Side-chain preferences of an antibody Fv modelled against butyrate kinase

The surface of bacterial butyrate kinase considered here consists of a stretch of β-strand, the end of a nearby helix and the loop that follows it. It mixes acidic, basic and hydrophobic side chains, and the binder that covers it is an antibody Fv. All structures and effects described below are predictions, and none rests on a binding measurement.

The target sequence is: MSKIFKILTINPGSTSTKIAVFDNEDLVFEKTLRHSSEEIGKYEKVSDQFEFRKQVIEEALKEGGVKTSELDAVVGRRRTS

The starting design is: VH: EVQLVQSGAEVKKPGESLKISCKGSGYKFTTYSIGWVRQMPGKGLEWMGIIRVVRSITRYSPSFQGQVTISADKSITTAYLQWSSLKASDTAMYYCARRTPNIDTGILDLWGQGTLVTVSS VL: DIVMTQTPLSSPVTLGQPASISCRSSQSLVKSDGDTYLSWLQQRPGQPPRLLIYEVSERASGVPDRFSGSGAGTDFTLKISRVEAEDVGVYYCMQSLQSPYTFGGGTKVEIK

This is the structural model for those sequences.
Amino acid sequence: MSKIFKILTINPGSTSTKIAVFDNEDLVFEKTLRHSSEEIGKYEKVSDQFEFRKQVIEEALKEGGVKTSELDAVVGRRRTS
Amino acid sequence: EVQLVQSGAEVKKPGESLKISCKGSGYKFTTYSIGWVRQMPGKGLEWMGIIRVVRSITRYSPSFQGQVTISADKSITTAYLQWSSLKASDTAMYYCARRTPNIDTGILDLWGQGTLVTVSS
Amino acid sequence: DIVMTQTPLSSPVTLGQPASISCRSSQSLVKSDGDTYLSWLQQRPGQPPRLLIYEVSERASGVPDRFSGSGAGTDFTLKISRVEAEDVGVYYCMQSLQSPYTFGGGTKVEIK
Repeated sequence: MSKIFKILTINPGSTSTKIAVFDNEDLVFEKTLRHSSEEIGKYEKVSDQFEFRKQVIEEALKEGGVKTSELDAVVGRRRTS
Repeated sequence: EVQLVQSGAEVKKPGESLKISCKGSGYKFTTYSIGWVRQMPGKGLEWMGIIRVVRSITRYSPSFQGQVTISADKSITTAYLQWSSLKASDTAMYYCARRTPNIDTGILDLWGQGTLVTVSS
Repeated sequence: DIVMTQTPLSSPVTLGQPASISCRSSQSLVKSDGDTYLSWLQQRPGQPPRLLIYEVSERASGVPDRFSGSGAGTDFTLKISRVEAEDVGVYYCMQSLQSPYTFGGGTKVEIK
């Protein structure tokens, strides 16, 4: 029986973050998370801004019916800013 | 050709069971969800529920929870809507529609031709 | 449930003249991501519904540019700049912000 590899992809942009969940190569759902520089800017520390993004992604996973504990991998792209 | 083809019209009596189908072709079936919409004679559209085909996860409108079963068979790229015991008030046109994988946008970009279900004594 | 209210119920229009259809939602259709989850469907006589406009103003593939959508928050409008015979049918607004998805009551566009 083949293992289903459950993957979260995260593609951050300057005003949005696109996430998608895959079962192997099959897309389960995708969502574009929009956020303003004003929302990000209310956090003084980079670590607090990082935590803010994590909370938004976790909320989106709940909406898509995916628990973070079921994921086998989280794949992201490098941000330049 | 990208299409959803539904099973043919049905004439049934109250109390009978029924399972109607919606076959997707020309696209990757597991990428999209399949939703079901009821249109009673001379009336507007009503959302019944949806299945995320890749994981067989269903969500029902509260008005239809427990009244119908939505399912899919990935191996034959087909979704189903079924009743265990039909009522005369189930007489309607039933459409399937596929939803794009973005969970927040109900973009129903492709619709089946409809299945007329007539339930009379 | 989000209630969607369409006006008018019927819109008889002379060929080549504009038509305008209003849709009001019982609550804002804007989500935390900034997008607005309002679509317009067209149902020609004897045919299934067809996606016309999504995200308020985005035309679906193959939809002529005489169709345009506008609005914000709770108030939305579909316009047909020059009505053609093939535009006869019933138009529905639809919200997909939350389950269950809900539709307006429909507006019948017909040639007078």

Residues are numbered sequentially along each chain, not by an antibody scheme. Binder residues carry the prefix VH or VL, and all others belong to the target. Each variant is made from the best design so far, called the reference, and compared with it.

Mutating VH Ile103 to Leu, in CDR-H3, is predicted to boost binding. The starting design cannot be placed reliably on the target, whereas VH Leu103 settles against Phe29, Lys31 and Glu63 and forms a main-chain hydrogen bond with the backbone of Glu30. Leucine branches farther from the backbone than isoleucine, which may let the loop lie more comfortably along the strand. This variant becomes the reference.

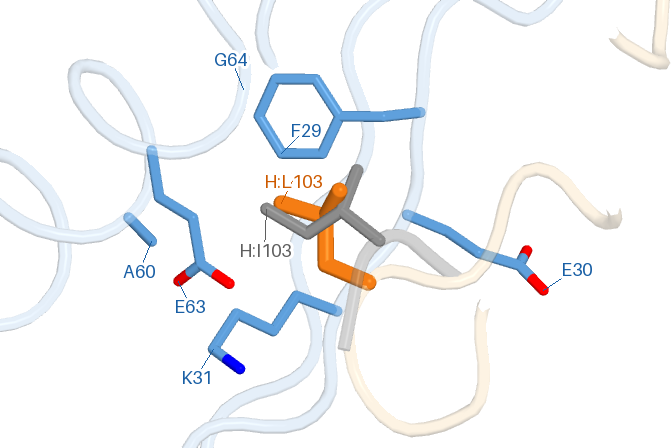
VH Ile103 to Leu, with the old side chain in gray, the new one in orange and target residues, including Phe29, Glu30, Lys31 and Glu63, in blue. Throughout, dashed lines are the polar contacts of just the one model drawn; the text counts only contacts that most of the models share.

With VH Ile107 to Lys and VL Asp33 to Glu together, computed binding goes up. VH position 107 has no stable contact with the target before or after. In CDR-L1, VL Asp33 forms a salt bridge with target Lys31, while the longer glutamate only grazes Lys31 and Arg34. These contacts do not explain the gain, and neither mutation can be credited alone. Both are carried forward.

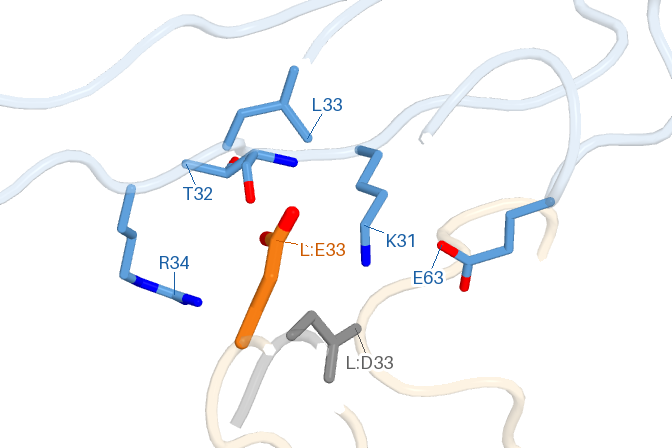
VL Asp33 to Glu, near target Lys31, Leu33 and Arg34.

The pairing of VH Val54 to His with VH Asn102 to His is predicted to diminish binding sharply. In the reference, VH Val54 rests on Asp26 and Val28, and VH Asn102 on Glu30; the variant has no dependable binding position. The imidazole rings may be too bulky so near the strand, though either could be responsible. Neither is kept.

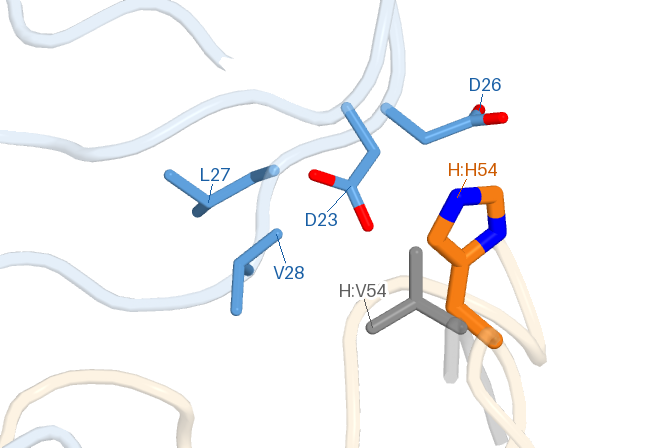
VH Val54 to His, beside target Asp26 and Val28.

Computed binding goes down on changing VH Arg52 to Ser in CDR-H2. The arginine hydrogen-bonds to the backbone of Gly64 at the helix end, which serine is probably too short to reach. The salt bridge from VH Arg55 to Asp23 also disappears, and the reference stands.

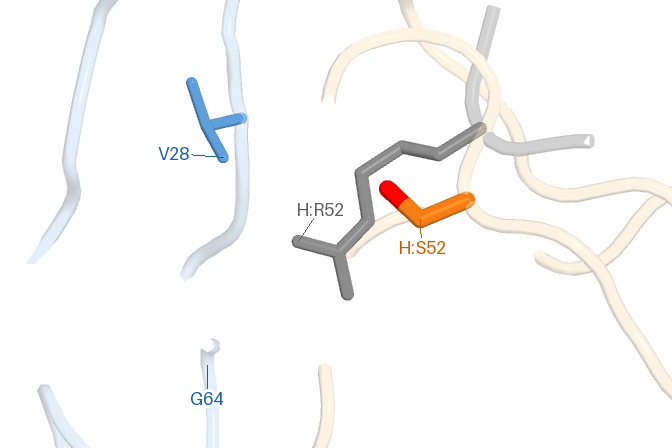
VH Arg52 to Ser, with target Val28 and Gly64.

Returning VH Leu103 to Ile is predicted to diminish binding. Isoleucine keeps the same partners, but neighbouring VH Asp104 loses its packing and backbone hydrogen bond at Thr32 and approaches the like-charged Glu63. The shape of one side chain thus appears to influence where the next one sits. Leucine stays.

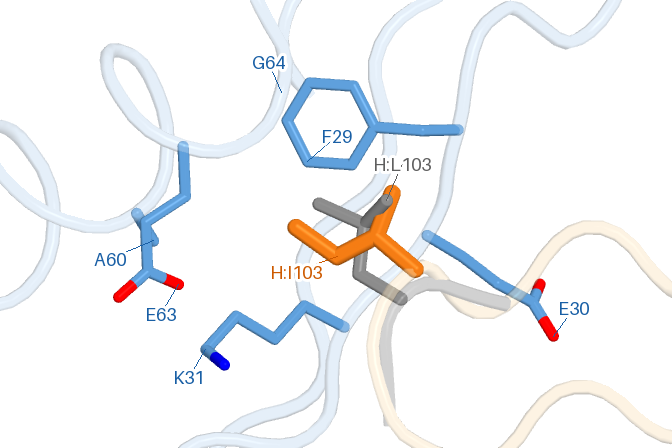
VH Leu103 to Ile, among target Phe29, Lys31 and Glu63.

The CDR-H1 mutation VH Thr30 to Asn is predicted to boost binding. The threonine's hydrogen bond to Asp26 is lost, and asparagine finds no lasting partner. VH Lys28 gives up its bonds to the Glu25 backbone and Asp26, and VH Val54 also leaves Asp26, while VH Asp104 gains a hydrogen bond to Thr32. The binder may be shifting in favor of CDR-H3, although the contacts account poorly for the result. The mutation joins the reference.

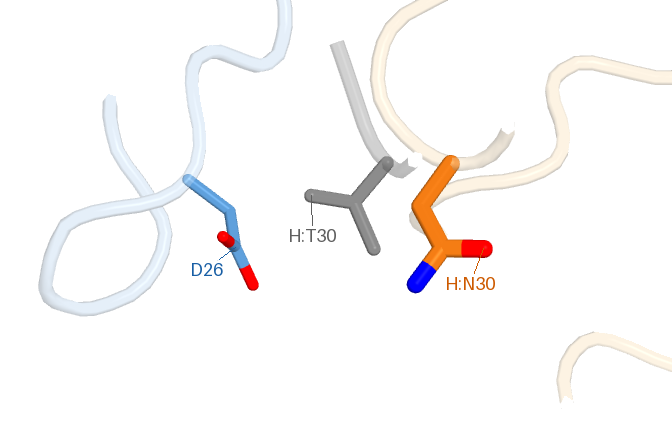
VH Thr30 to Asn, with target Asp26.

When VH Pro101 to Ile is combined with VH Asp104 to Glu, computed binding goes down steeply. In the reference, the proline lies on Leu27 and pairs with the Glu30 backbone, while the aspartate forms a salt bridge with Lys31 and hydrogen bonds with Thr32. The variant cannot be positioned with confidence, perhaps because the loop loses rigidity or the longer acid no longer fits. It is set aside.

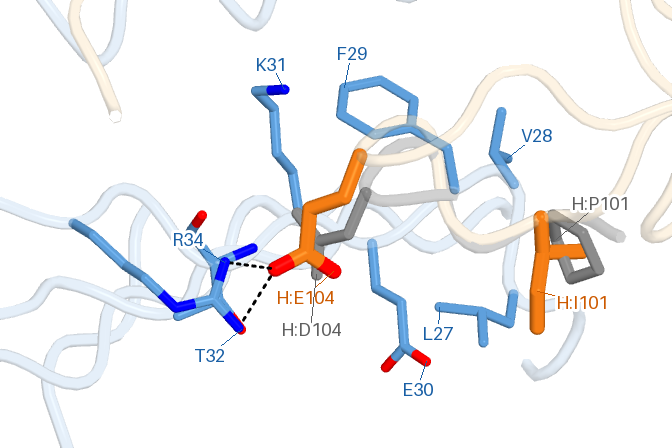
VH Pro101 to Ile and VH Asp104 to Glu, along target residues Leu27 through Thr32.

Introducing VH Arg52 to Asn alongside VH Leu103 to Arg is predicted to diminish binding greatly. No convincing arrangement of the complex remains. Asparagine probably falls short of Gly64, and arginine brings a long, charged group to the place where leucine meets Phe29 and Lys31. The effects cannot be separated, and both mutations are dropped.

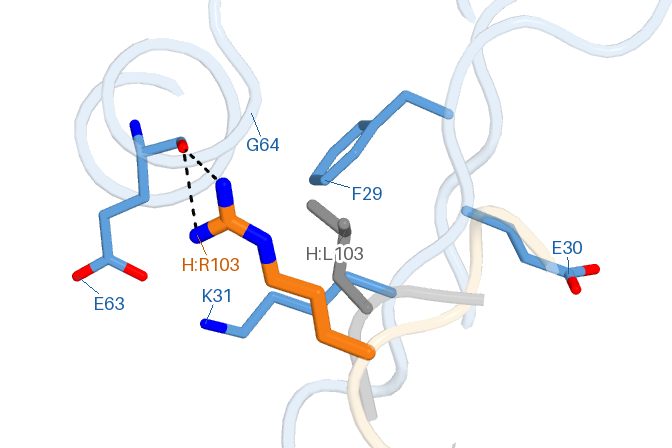
VH Leu103 to Arg, facing target Phe29, Lys31 and Glu63.

For VL Lys31 to Tyr, in CDR-L1, computed binding goes down. Tyrosine touches target Lys31 and Glu63, but offers Glu63 a hydrogen bond in place of the lysine's salt bridge. VH Leu103 loses contact with both of those residues and VH Asp104 loses its salt bridge, suggesting that the ring intrudes on CDR-H3. The lysine is retained.

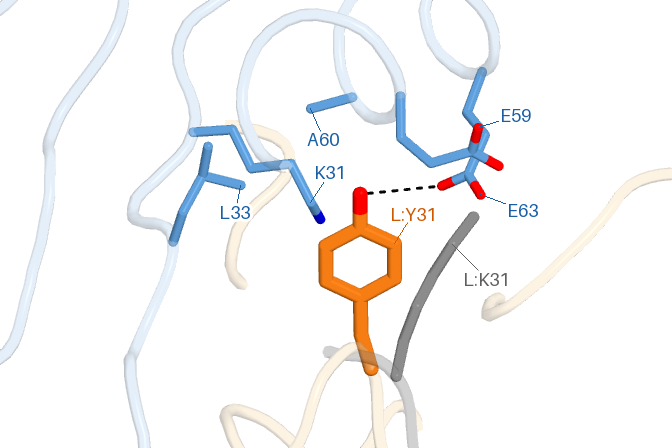
VL Lys31 to Tyr, near target Lys31 and Glu63.

A variant carrying VH Arg52 to Lys and VH Arg55 to Phe is predicted to diminish binding markedly. VH Lys52 bonds to the backbone of Val28 instead of Gly64. VH Phe55 lies against Val28, Gly65 and Val66, but cannot replace the arginine's salt bridges with Asp23 and Glu70. The added nonpolar contact seems a poor exchange for these polar anchors, and the reference is unchanged.

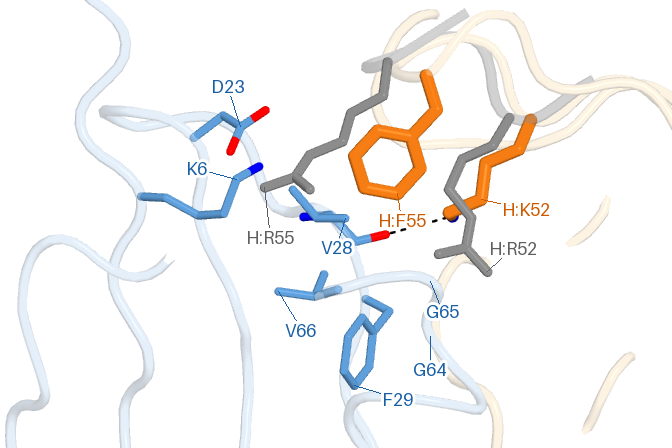
VH Arg52 to Lys and VH Arg55 to Phe, with target Asp23, Val28, Gly64 and Val66.

With VH Leu103 to Ile and VL Glu33 to Tyr, computed binding goes down by a wide margin. Isoleucine again keeps the leucine's partners. VL Glu33, which in this reference contacts Leu33 and bonds to the Arg34 backbone, gives way to a ring lying on Lys31, Leu33 and Val56. New contacts appear, including a salt bridge from VL Asp35 to target Lys31, but the hydrogen bonds from VH Asn102 to Glu30 and from VH Asp104 to the Thr32 side chain vanish. A looser hold on the strand may outweigh the gains, and neither mutation is adopted.

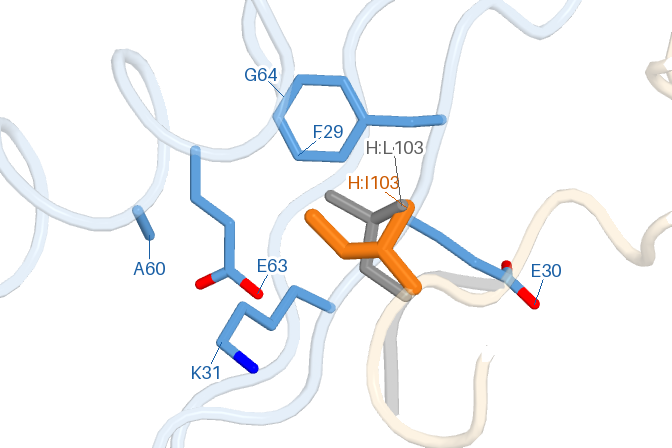
VH Leu103 to Ile, beside target Phe29, Glu30, Lys31 and Glu63.

Changing VH Asp104 to Asn is predicted to boost binding. The amide still lies against Lys31 and Thr32 and bonds to the Thr32 backbone, although the salt bridge and the bond to the threonine side chain are lost, as is the bond from VH Asn102 to Glu30. Target Lys31 now touches VL Glu33 and sits near the like-charged VL Lys31. One possible reading is that removing a negative charge near Glu30 and Glu63 helps, provided the backbone bond survives. This variant becomes the reference.

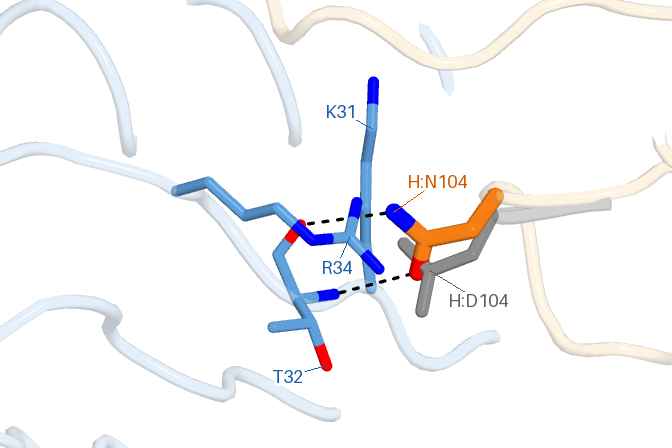
VH Asp104 to Asn, with target Lys31, Thr32 and Arg34.

The mutation VL Ala60 to Asp leaves computed binding essentially unchanged. Neither side chain at this CDR-L2 position makes a persistent contact with the target, which probably explains the tolerance. The reference keeps its alanine.

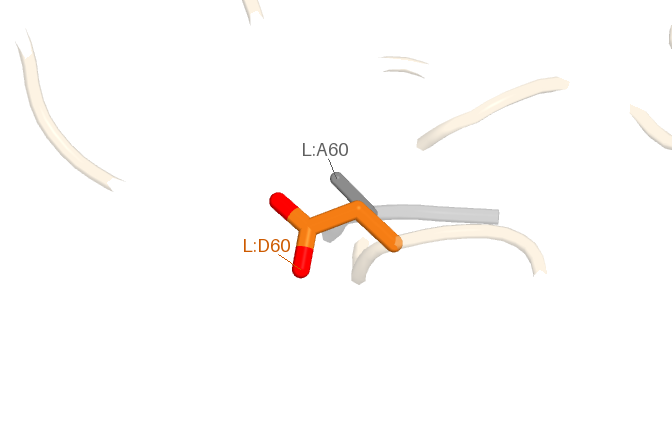
VL Ala60 to Asp, with no target residue near enough to be drawn.

On mutating VH Asn104 to Val, computed binding goes down substantially. Valine still touches Lys31 but loses Thr32, having no side-chain group that can hydrogen-bond. VL Glu33 no longer rests on target Lys31, and a new contact between VH Leu103 and Gly64 does not compensate. Neutrality alone therefore seems insufficient, and asparagine stays.

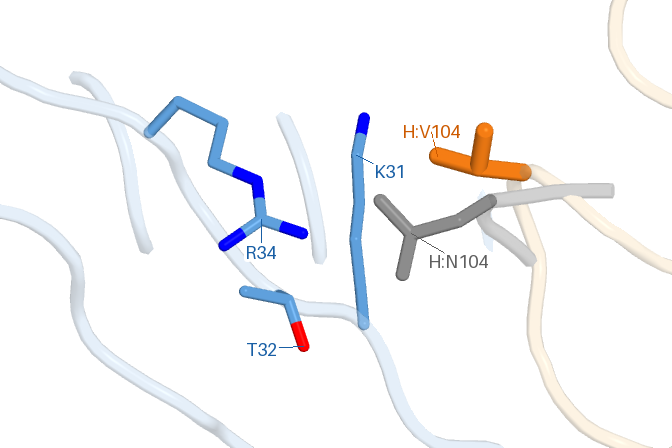
VH Asn104 to Val, near target Lys31 and Thr32.

Together, VH Asn102 to Asp and VH Leu103 to Val are predicted to diminish binding severely. The aspartate remains against Glu30, now setting acid beside acid. The shorter valine keeps Phe29, Lys31 and the backbone bond but no longer reaches Glu63. Repulsion and poorer packing may both contribute, and neither mutation is kept.

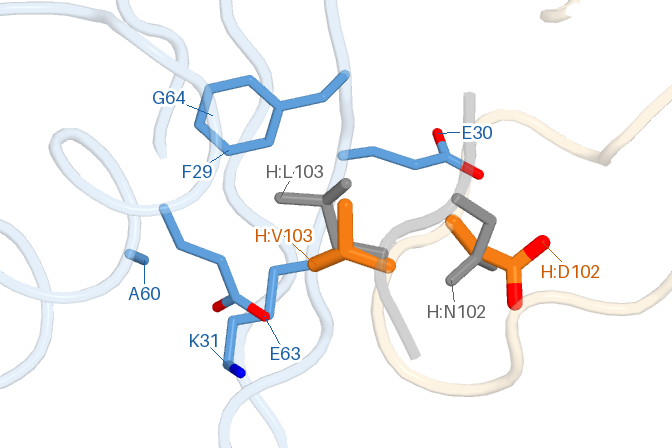
VH Asn102 to Asp and VH Leu103 to Val, with target Phe29, Glu30, Lys31 and Glu63.

The best design overall combines VH Thr30 to Asn, VH Ile103 to Leu, VH Asp104 to Asn, VH Ile107 to Lys and VL Asp33 to Glu. Its predicted binding is far better than that of the starting design, and its interface is modelled with moderate confidence.

Its sequence is: VH: EVQLVQSGAEVKKPGESLKISCKGSGYKFNTYSIGWVRQMPGKGLEWMGIIRVVRSITRYSPSFQGQVTISADKSITTAYLQWSSLKASDTAMYYCARRTPNLNTGKLDLWGQGTLVTVSS VL: DIVMTQTPLSSPVTLGQPASISCRSSQSLVKSEGDTYLSWLQQRPGQPPRLLIYEVSERASGVPDRFSGSGAGTDFTLKISRVEAEDVGVYYCMQSLQSPYTFGGGTKVEIK

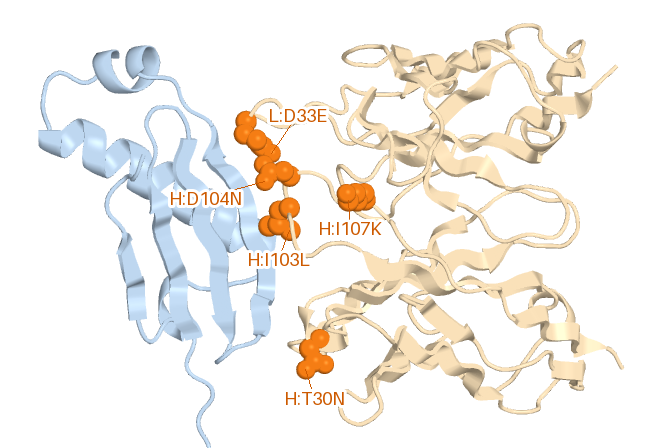
The whole final complex, with the target in pale blue, the binder in pale orange and the side chains that differ from the start as orange spheres.

Against this target, the predictions favor a CDR-H3 that lies along the strand, with VH Pro101 and VH Leu103 pairing with the Glu30 backbone. VH position 103 is best served, among the residues tried, by leucine reaching Phe29, Lys31 and Glu63, and VH position 104 by a neutral amide that bonds to the Thr32 backbone. Around this core, long basic side chains supply the anchors: VH Arg52 at the Gly64 backbone, VL Lys31 at Glu63, and VH Arg55 at Asp23 and Glu70. VL Glu33 adds a salt bridge to target Lys31, while VH Thr31 and VH Val54 cover Leu27 and Val28.

The predictions disfavor β-branched residues at VH 103 and VH 104, a short side chain at VH 52 and tyrosine at VL 31. With less certainty, because these mutations come only in pairs, they also argue against an acid at VH 102 beside Glu30, replacing VH Pro101, and placing rings at VH 54, VH 55, VH 102 or VL 33.